# Minibinder design against a Paracoccaceae metallophosphoesterase

Target, a metallophosphoesterase from Paracoccaceae (possibly a single domain of it): MTFWYTADLHFGHESITPDARRPFRDTAHMDAALIEALWQKVGPEDDLWVIGDFAFGPKAKDPDWLLALYAQLPGARRHLIVGNHDGPLTQALPWDSVSLLAEVADLAAPLPVTLCHYPMMTWNGARKGALHLFGHVHGHWQGSANSLNVGVDVWDYAPVTIAEAARRAKALPKHKHWKDVEPRA

Starting minibinder: MTEKDRAKLEYYLQRIAFLEAMLREFDSDNDNKGSSSSEEVRENLERALKRYKRKAKEYEKLQ

Predicted starting complex, target first:
């Protein structure tokens, strides 16, 4: 049983911005590649945590299209942390949980992990080394020593474990306001 | 077959049954659409079904 984290899948997004620089011919190719990457990693006993922006565009307003897309997701359980593009139809899919902010007990992490679609300046346990995982910023920022972007744009379109996120975080500096928000850290 | 392999096979068989039921409902209610939207929905369900069937076969070979 493993927790897998991803964000900013943007299924169905026909005009995803050049800043994301996704190397796909069209949305059908992109959506299929994203699903394949999930299947390569997420097993039948695992949890999939989608940290926002699951789907986007006209197709994301079609409940039948959304449900058929959702049915392709691997894992025993699927969880949504709501992002700015996750409208009511996306939130109404049969997620095992839906929340704006979550603290999760990942067995591979020493402390609870804080999940929010947005990069937070600080969170519960931040001073003691608890990690925060986010999306939203796509390819513009990898994250920090304490908080990691898990969006597909910085992870070769694949989900990640907390161990993989922590390993990357070790090579990154604290964010520039760390001393202001965690002066005792 | 191990207990882990049996559990994985059971998972994939349950997903197959679920998707086959969805396809039957889709085909009975909307079987004359011809719209690109309905065709894409059906293709997504078929693709998912193919994936789960492929995985189930992998574990059936362990018997």

Every structure and outcome here is a computational prediction, and none comes from an experiment.

## 1. Candidate R51F

With R51F, predicted binding is improved. In the binder's second helix, R51 lies against target I35 and W39, forms a salt bridge with E36 and hydrogen-bonds to Q72. F51 keeps only the W39 contact, which suggests that an aromatic partner for this tryptophan is worth more than the polar links.

The rest of the interface shifts too. Binder F18 and L19 meet target A71, and binder R15 gains a hydrogen bond to the target's L73 backbone. Binder Y12 and Y52 lose their packing on W39, and Y52 its bond to L73. This candidate becomes the running best.

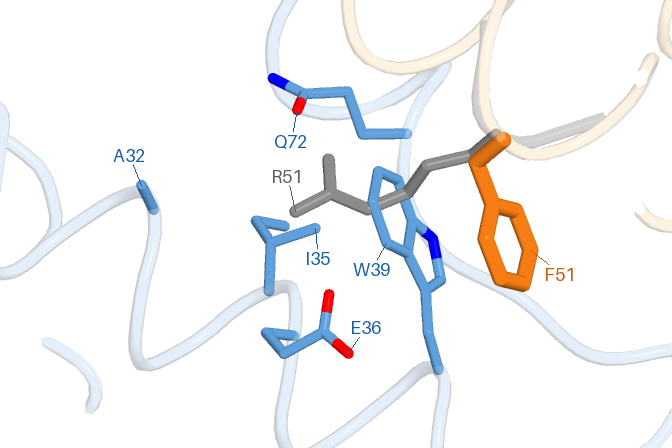
R51F near target I35, E36, W39 and Q72, with the old side chain in gray, the new one in orange and target residues in blue. Dashes in these pictures mark polar contacts in a single prediction; the text goes by what most predictions agree on, which may be fewer bonds.

## 2. Candidate R15Y

R15Y makes predicted binding much weaker. From the binder's first helix, R15 hydrogen-bonds to the backbone of target A71 and L73, despite the nearby positive charge of target R78. The variant cannot be placed reliably on the target, so its contacts are unknown. A rigid tyrosine ring probably cannot present a donor to both backbone carbonyls. R15 stays.

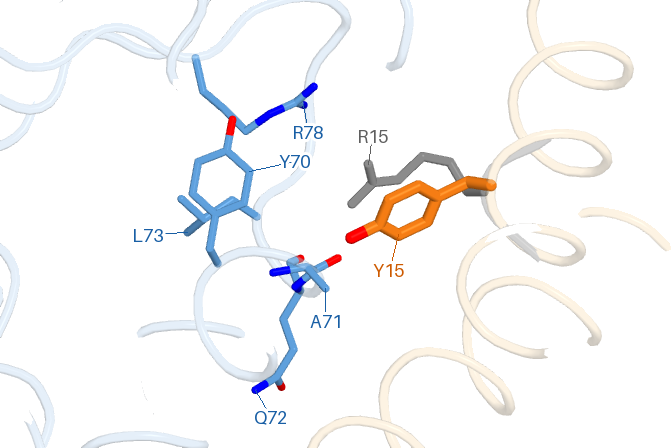
R15Y laid onto the earlier design's pose, near target A71, L73 and R78.

## 3. Candidate A48E+Y52F

Computed binding goes down sharply with A48E+Y52F. Both positions are in the binder's second helix, where A48 rests against target Q72 and Y52 only grazes W39, Q72, L73 and P74. No dependable complex emerges for the pair. Glutamate may crowd a spot that fits alanine, and phenylalanine lacks a potential hydrogen-bonding hydroxyl, but the two effects cannot be separated. Neither replacement is kept.

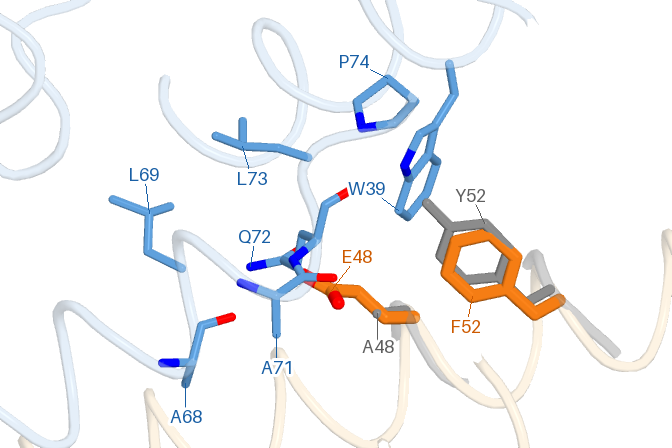
A48E+Y52F laid onto the earlier design's pose, near target W39, Q72, L73 and P74.

## 4. Candidate R15L

The R15L candidate is far less likely to bind, by the model, and its position on the target is uncertain. Leucine removes the like-charge pairing with target R78, but its side chain cannot hydrogen-bond to the backbone of A71 or L73. Together with the tyrosine result, this suggests that those bonds matter more than relief from repulsion. The running best keeps R15.

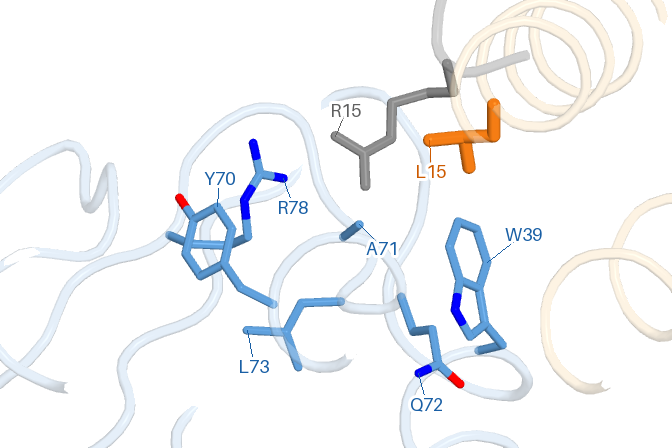
R15L near target A71, L73 and R78.

## 5. Candidate E40K+R47E

For E40K+R47E, predicted affinity decreases steeply. In the binder's second helix, E40 forms a salt bridge with target K59, hydrogen-bonds to W65 and lies against both, although the target's acidic D31 is close. Binder R47 leans on target W39.

The double charge reversal leaves no trustworthy binding mode. A lysine facing K59 would turn attraction into repulsion, a plausible cause, though the loss of R47 could also contribute. Both replacements are dropped.

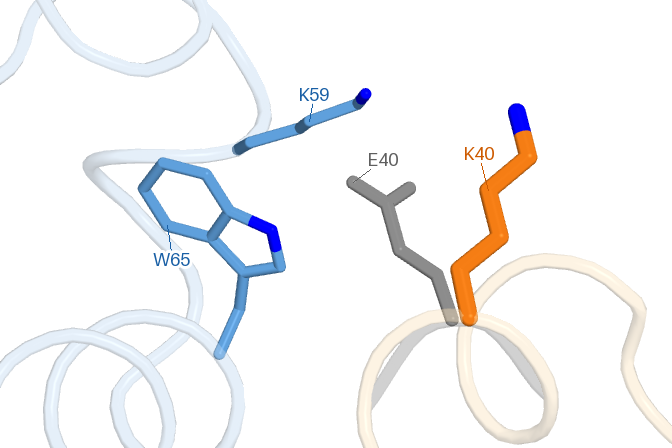
E40K laid onto the earlier design's pose, near target K59 and W65.

## 6. Candidate V41A

Computed binding goes up with V41A. V41, in the binder's second helix, touches target D64, W65 and A68, whereas A41 touches only W65. Farther along that helix, binder A48 now reaches target W39, and binder Y52 hydrogen-bonds to the target's Q72 backbone. The smaller side chain may let the whole helix settle more snugly, and alanine also favors helix formation more than valine does. V41A joins R51F in the running best.

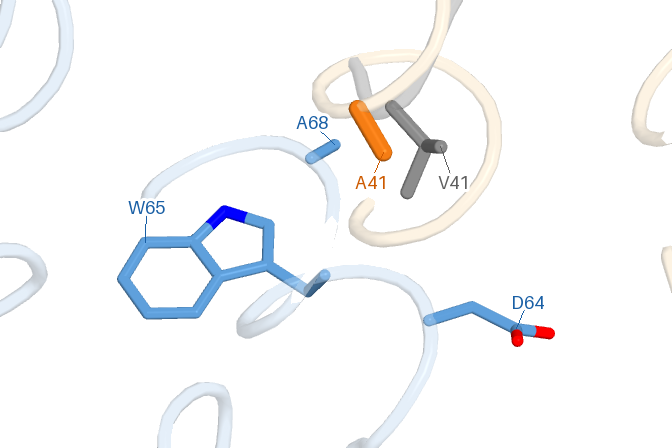
V41A near target D64, W65 and A68.

## 7. Candidate Y12W

Y12W greatly reduces predicted binding. Y12, in the binder's first helix, sits against P44 in a target loop, and W12 does the same. Aromatic rings often pair well with proline, and the contacts do not explain why the larger ring fares so poorly. Y12 is retained.

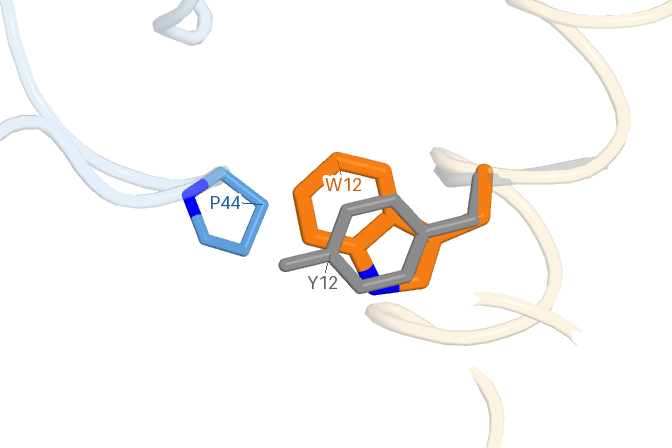
Y12W beside target P44.

## 8. Candidate A41H

Predicted binding is much weaker with A41H. Binder A41 fits against target W65, while the histidine variant has no convincing placement. Alanine does better than valine here and histidine far worse than alanine, a pattern that points to limited room against this target helix. The running best keeps A41.

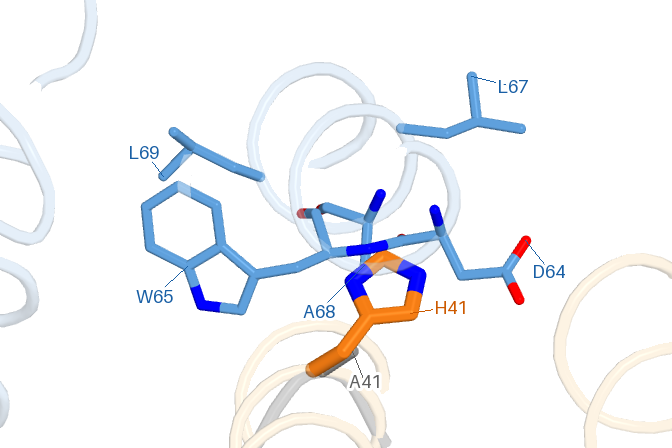
A41H laid onto the earlier design's pose, near target D64, W65 and A68.

## 9. Candidate Y52K

With Y52K, computed binding goes down by a wide margin. Binder Y52 hydrogen-bonds to the backbone of target Q72, and the model cannot settle on a complex once lysine takes its place. Lysine can also donate hydrogen bonds, so the site may need the tyrosine's ring to hold the donor in position, or may not tolerate a charge. Y52 stays.

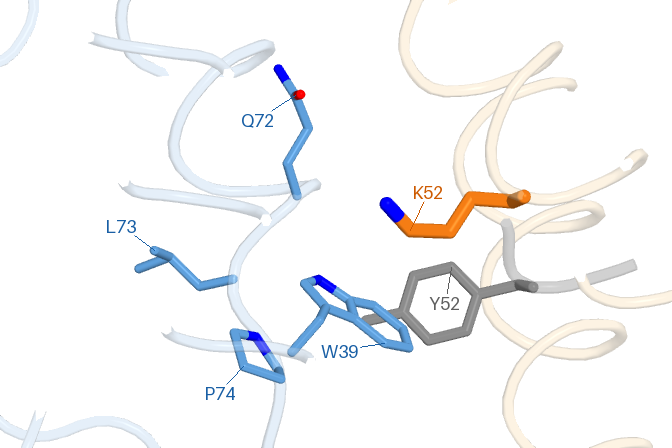
Y52K near target W39, Q72, L73 and P74.

## 10. Candidate N44A

N44A leaves the design much less likely to bind, by the model. N44, in the binder's second helix, lies against target Q72, and the alanine variant gives no reliable arrangement to compare with it. Alanine removes a polar amide but normally suits a helix, and this modest contact does not account for so large an effect. The replacement is not carried forward.

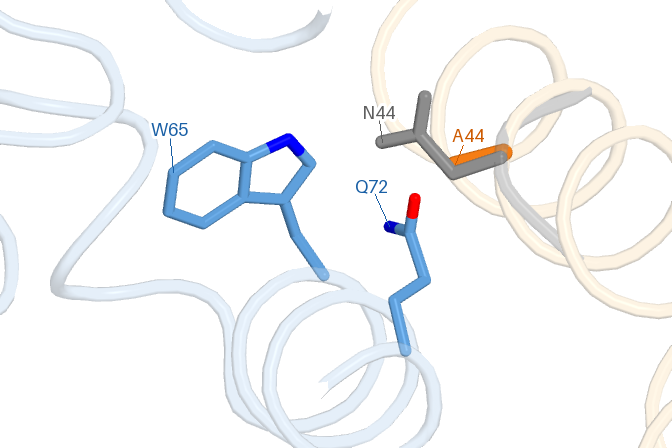
N44A near target W65 and Q72.

## 11. Candidate L19M+M22W

Predicted affinity decreases strongly for L19M+M22W. In the binder's first helix, L19 covers target A71, and M22 covers L67 and A71. The variant's contacts cannot be read with confidence. Tryptophan may be too bulky for this small hydrophobic patch, but methionine at 19 could share the blame. The running best is unchanged.

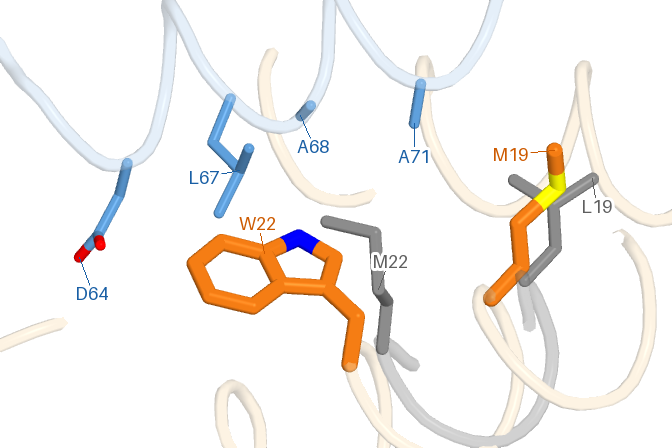
L19M+M22W near target L67, A68 and A71.

## 12. Candidate F51M

F51M sends computed binding far down. Binder F51 packs against target W39, whereas with methionine the prediction finds no firm docking position. Both side chains are hydrophobic, so hydrophobicity alone seems insufficient. Phenylalanine and the original arginine each end in a flat group that can lie against a tryptophan ring, which methionine lacks. F51 is kept.

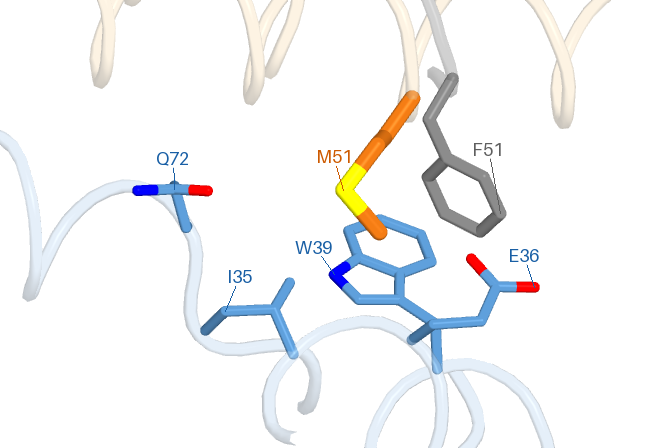
F51M near target I35, E36, W39 and Q72.

## 13. Candidate M22V+N44G

Predicted binding is stronger with M22V+N44G. Binder V22 keeps methionine's contacts with target L67 and A71, so a compact hydrophobic residue appears sufficient there. Binder G44 hardly reaches target Q72, which N44 lay against. Elsewhere, binder E40 meets target A28, moves away from target D31 and loses its hydrogen bond to W65, while binder S37 loses its bond to target D62.

Neither replacement can be credited alone. Since glycine is accepted in this pair, lost contact with Q72 is unlikely to be the whole reason for the N44A result. Both replacements enter the running best.

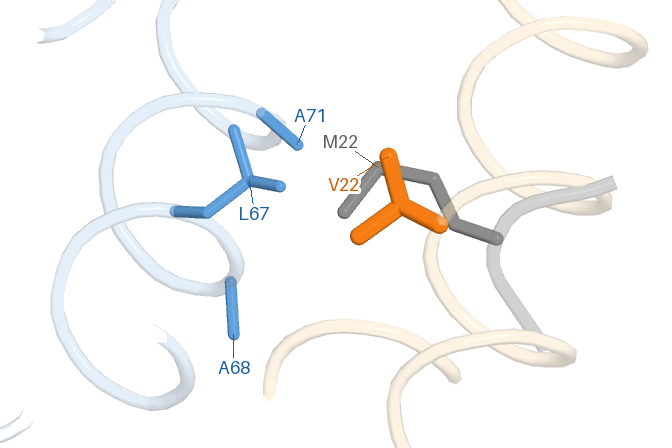
M22V near target L67, A68 and A71.

## 14. Candidate R15K+E40D

R15K+E40D increases predicted affinity. Binder K15 preserves the hydrogen bonds to the backbone of target A71 and L73, still near R78. Binder D40 preserves the salt bridge with target K59 but gives up the A28 contact. Binder Y52 now packs against target W39 and hydrogen-bonds to both W39 and the Q72 backbone.

Each replacement keeps its charge while shortening the side chain, which may allow the closer fit around Y52, though their separate contributions are unknown. Unlike tyrosine or leucine, lysine shares arginine's flexible stem and charged donor tip. The pair is adopted into the running best.

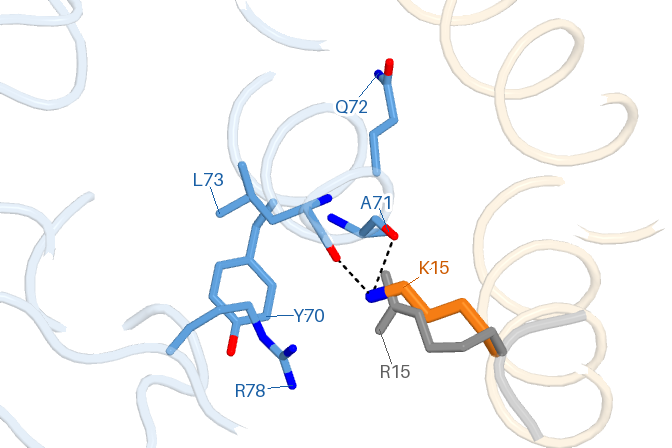
R15K near target A71, L73 and R78.

## 15. Candidate D29R

With D29R, predicted binding is essentially unchanged. D29, in the loop between the binder's helices, sits near the like-charged target D64. R29 lies against D64 and forms a salt bridge with it. The charges match better, but a salt bridge from a flexible, probably solvent-exposed loop may add little. The running best keeps D29.

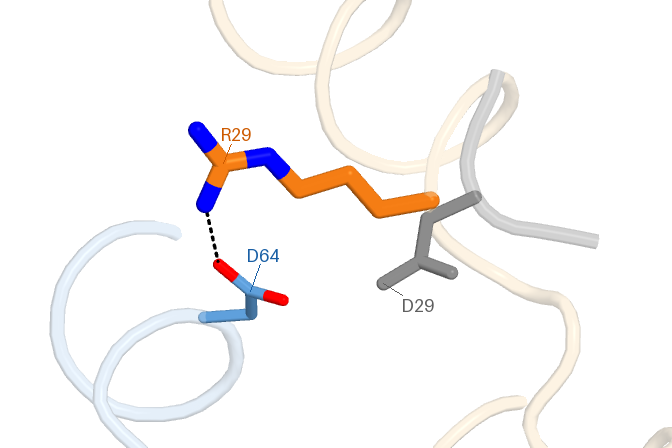
D29R beside target D64.

## 16. Candidate A48I

Predicted binding is heavily reduced by A48I. Binder A48 nestles against target W39 and Q72, and the isoleucine variant yields no credible complex. A branched side chain probably does not fit this space, a reading consistent with the result for A48E+Y52F. A48 stays.

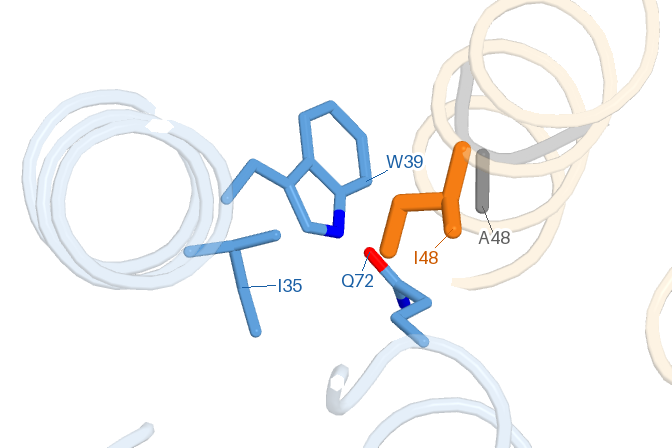
A48I laid onto the earlier design's pose, near target I35, W39 and Q72.

## What the predictions favor

The best design overall is candidate 14, which carries R15K+M22V+E40D+V41A+N44G+R51F. Its predicted binding is far stronger than that of the starting design, and its interface is modelled with confidence.

Final sequence: MTEKDRAKLEYYLQKIAFLEAVLREFDSDNDNKGSSSSEDAREGLERALKFYKRKAKEYEKLQ

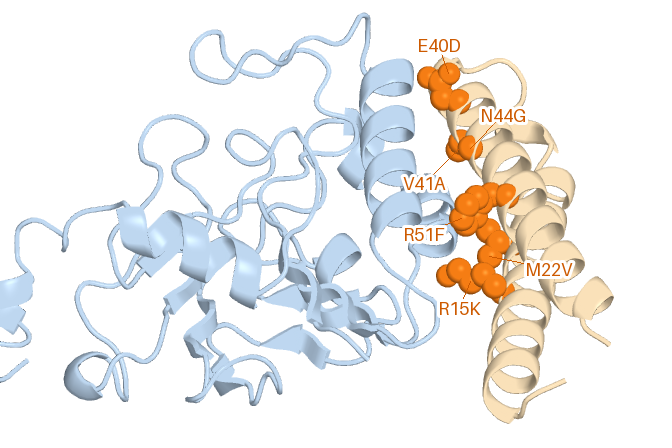
The whole final complex, with the target in pale blue, the binder in pale orange and side chains that differ from the start as orange spheres.

The predictions favor aromatic partners for target W39: phenylalanine at binder position 51, and tyrosine at 52, which also hydrogen-bonds to W39 and the backbone of Q72 and L73. Position 15 is best served by a long, positively charged donor, lysine or arginine, for the backbone of target A71 and L73. An acidic residue at 40 pairs with target K59.

Binder F18, L19, V22 and L45 supply hydrophobic cover for target L67, A68 and A71. Binder K8, Y11 and Y12 meet the target's P44, and Y11 also bonds to its G75 backbone. Of these, only positions 12, 19 and 22 are varied here. The second helix does best with alanine at 41 and 48, while glycine at 44 is supported only alongside V22.

The predictions argue against bulk at 41 and 48, tyrosine or leucine at 15, methionine at 51, lysine at 52 and, for unclear reasons, tryptophan at 12 and alanine at 44. Charge reversal at 40 and 47 and tryptophan at 22 are suspect, though tested only in pairs. A new salt bridge from the binder's loop to target D64 brings no computed gain.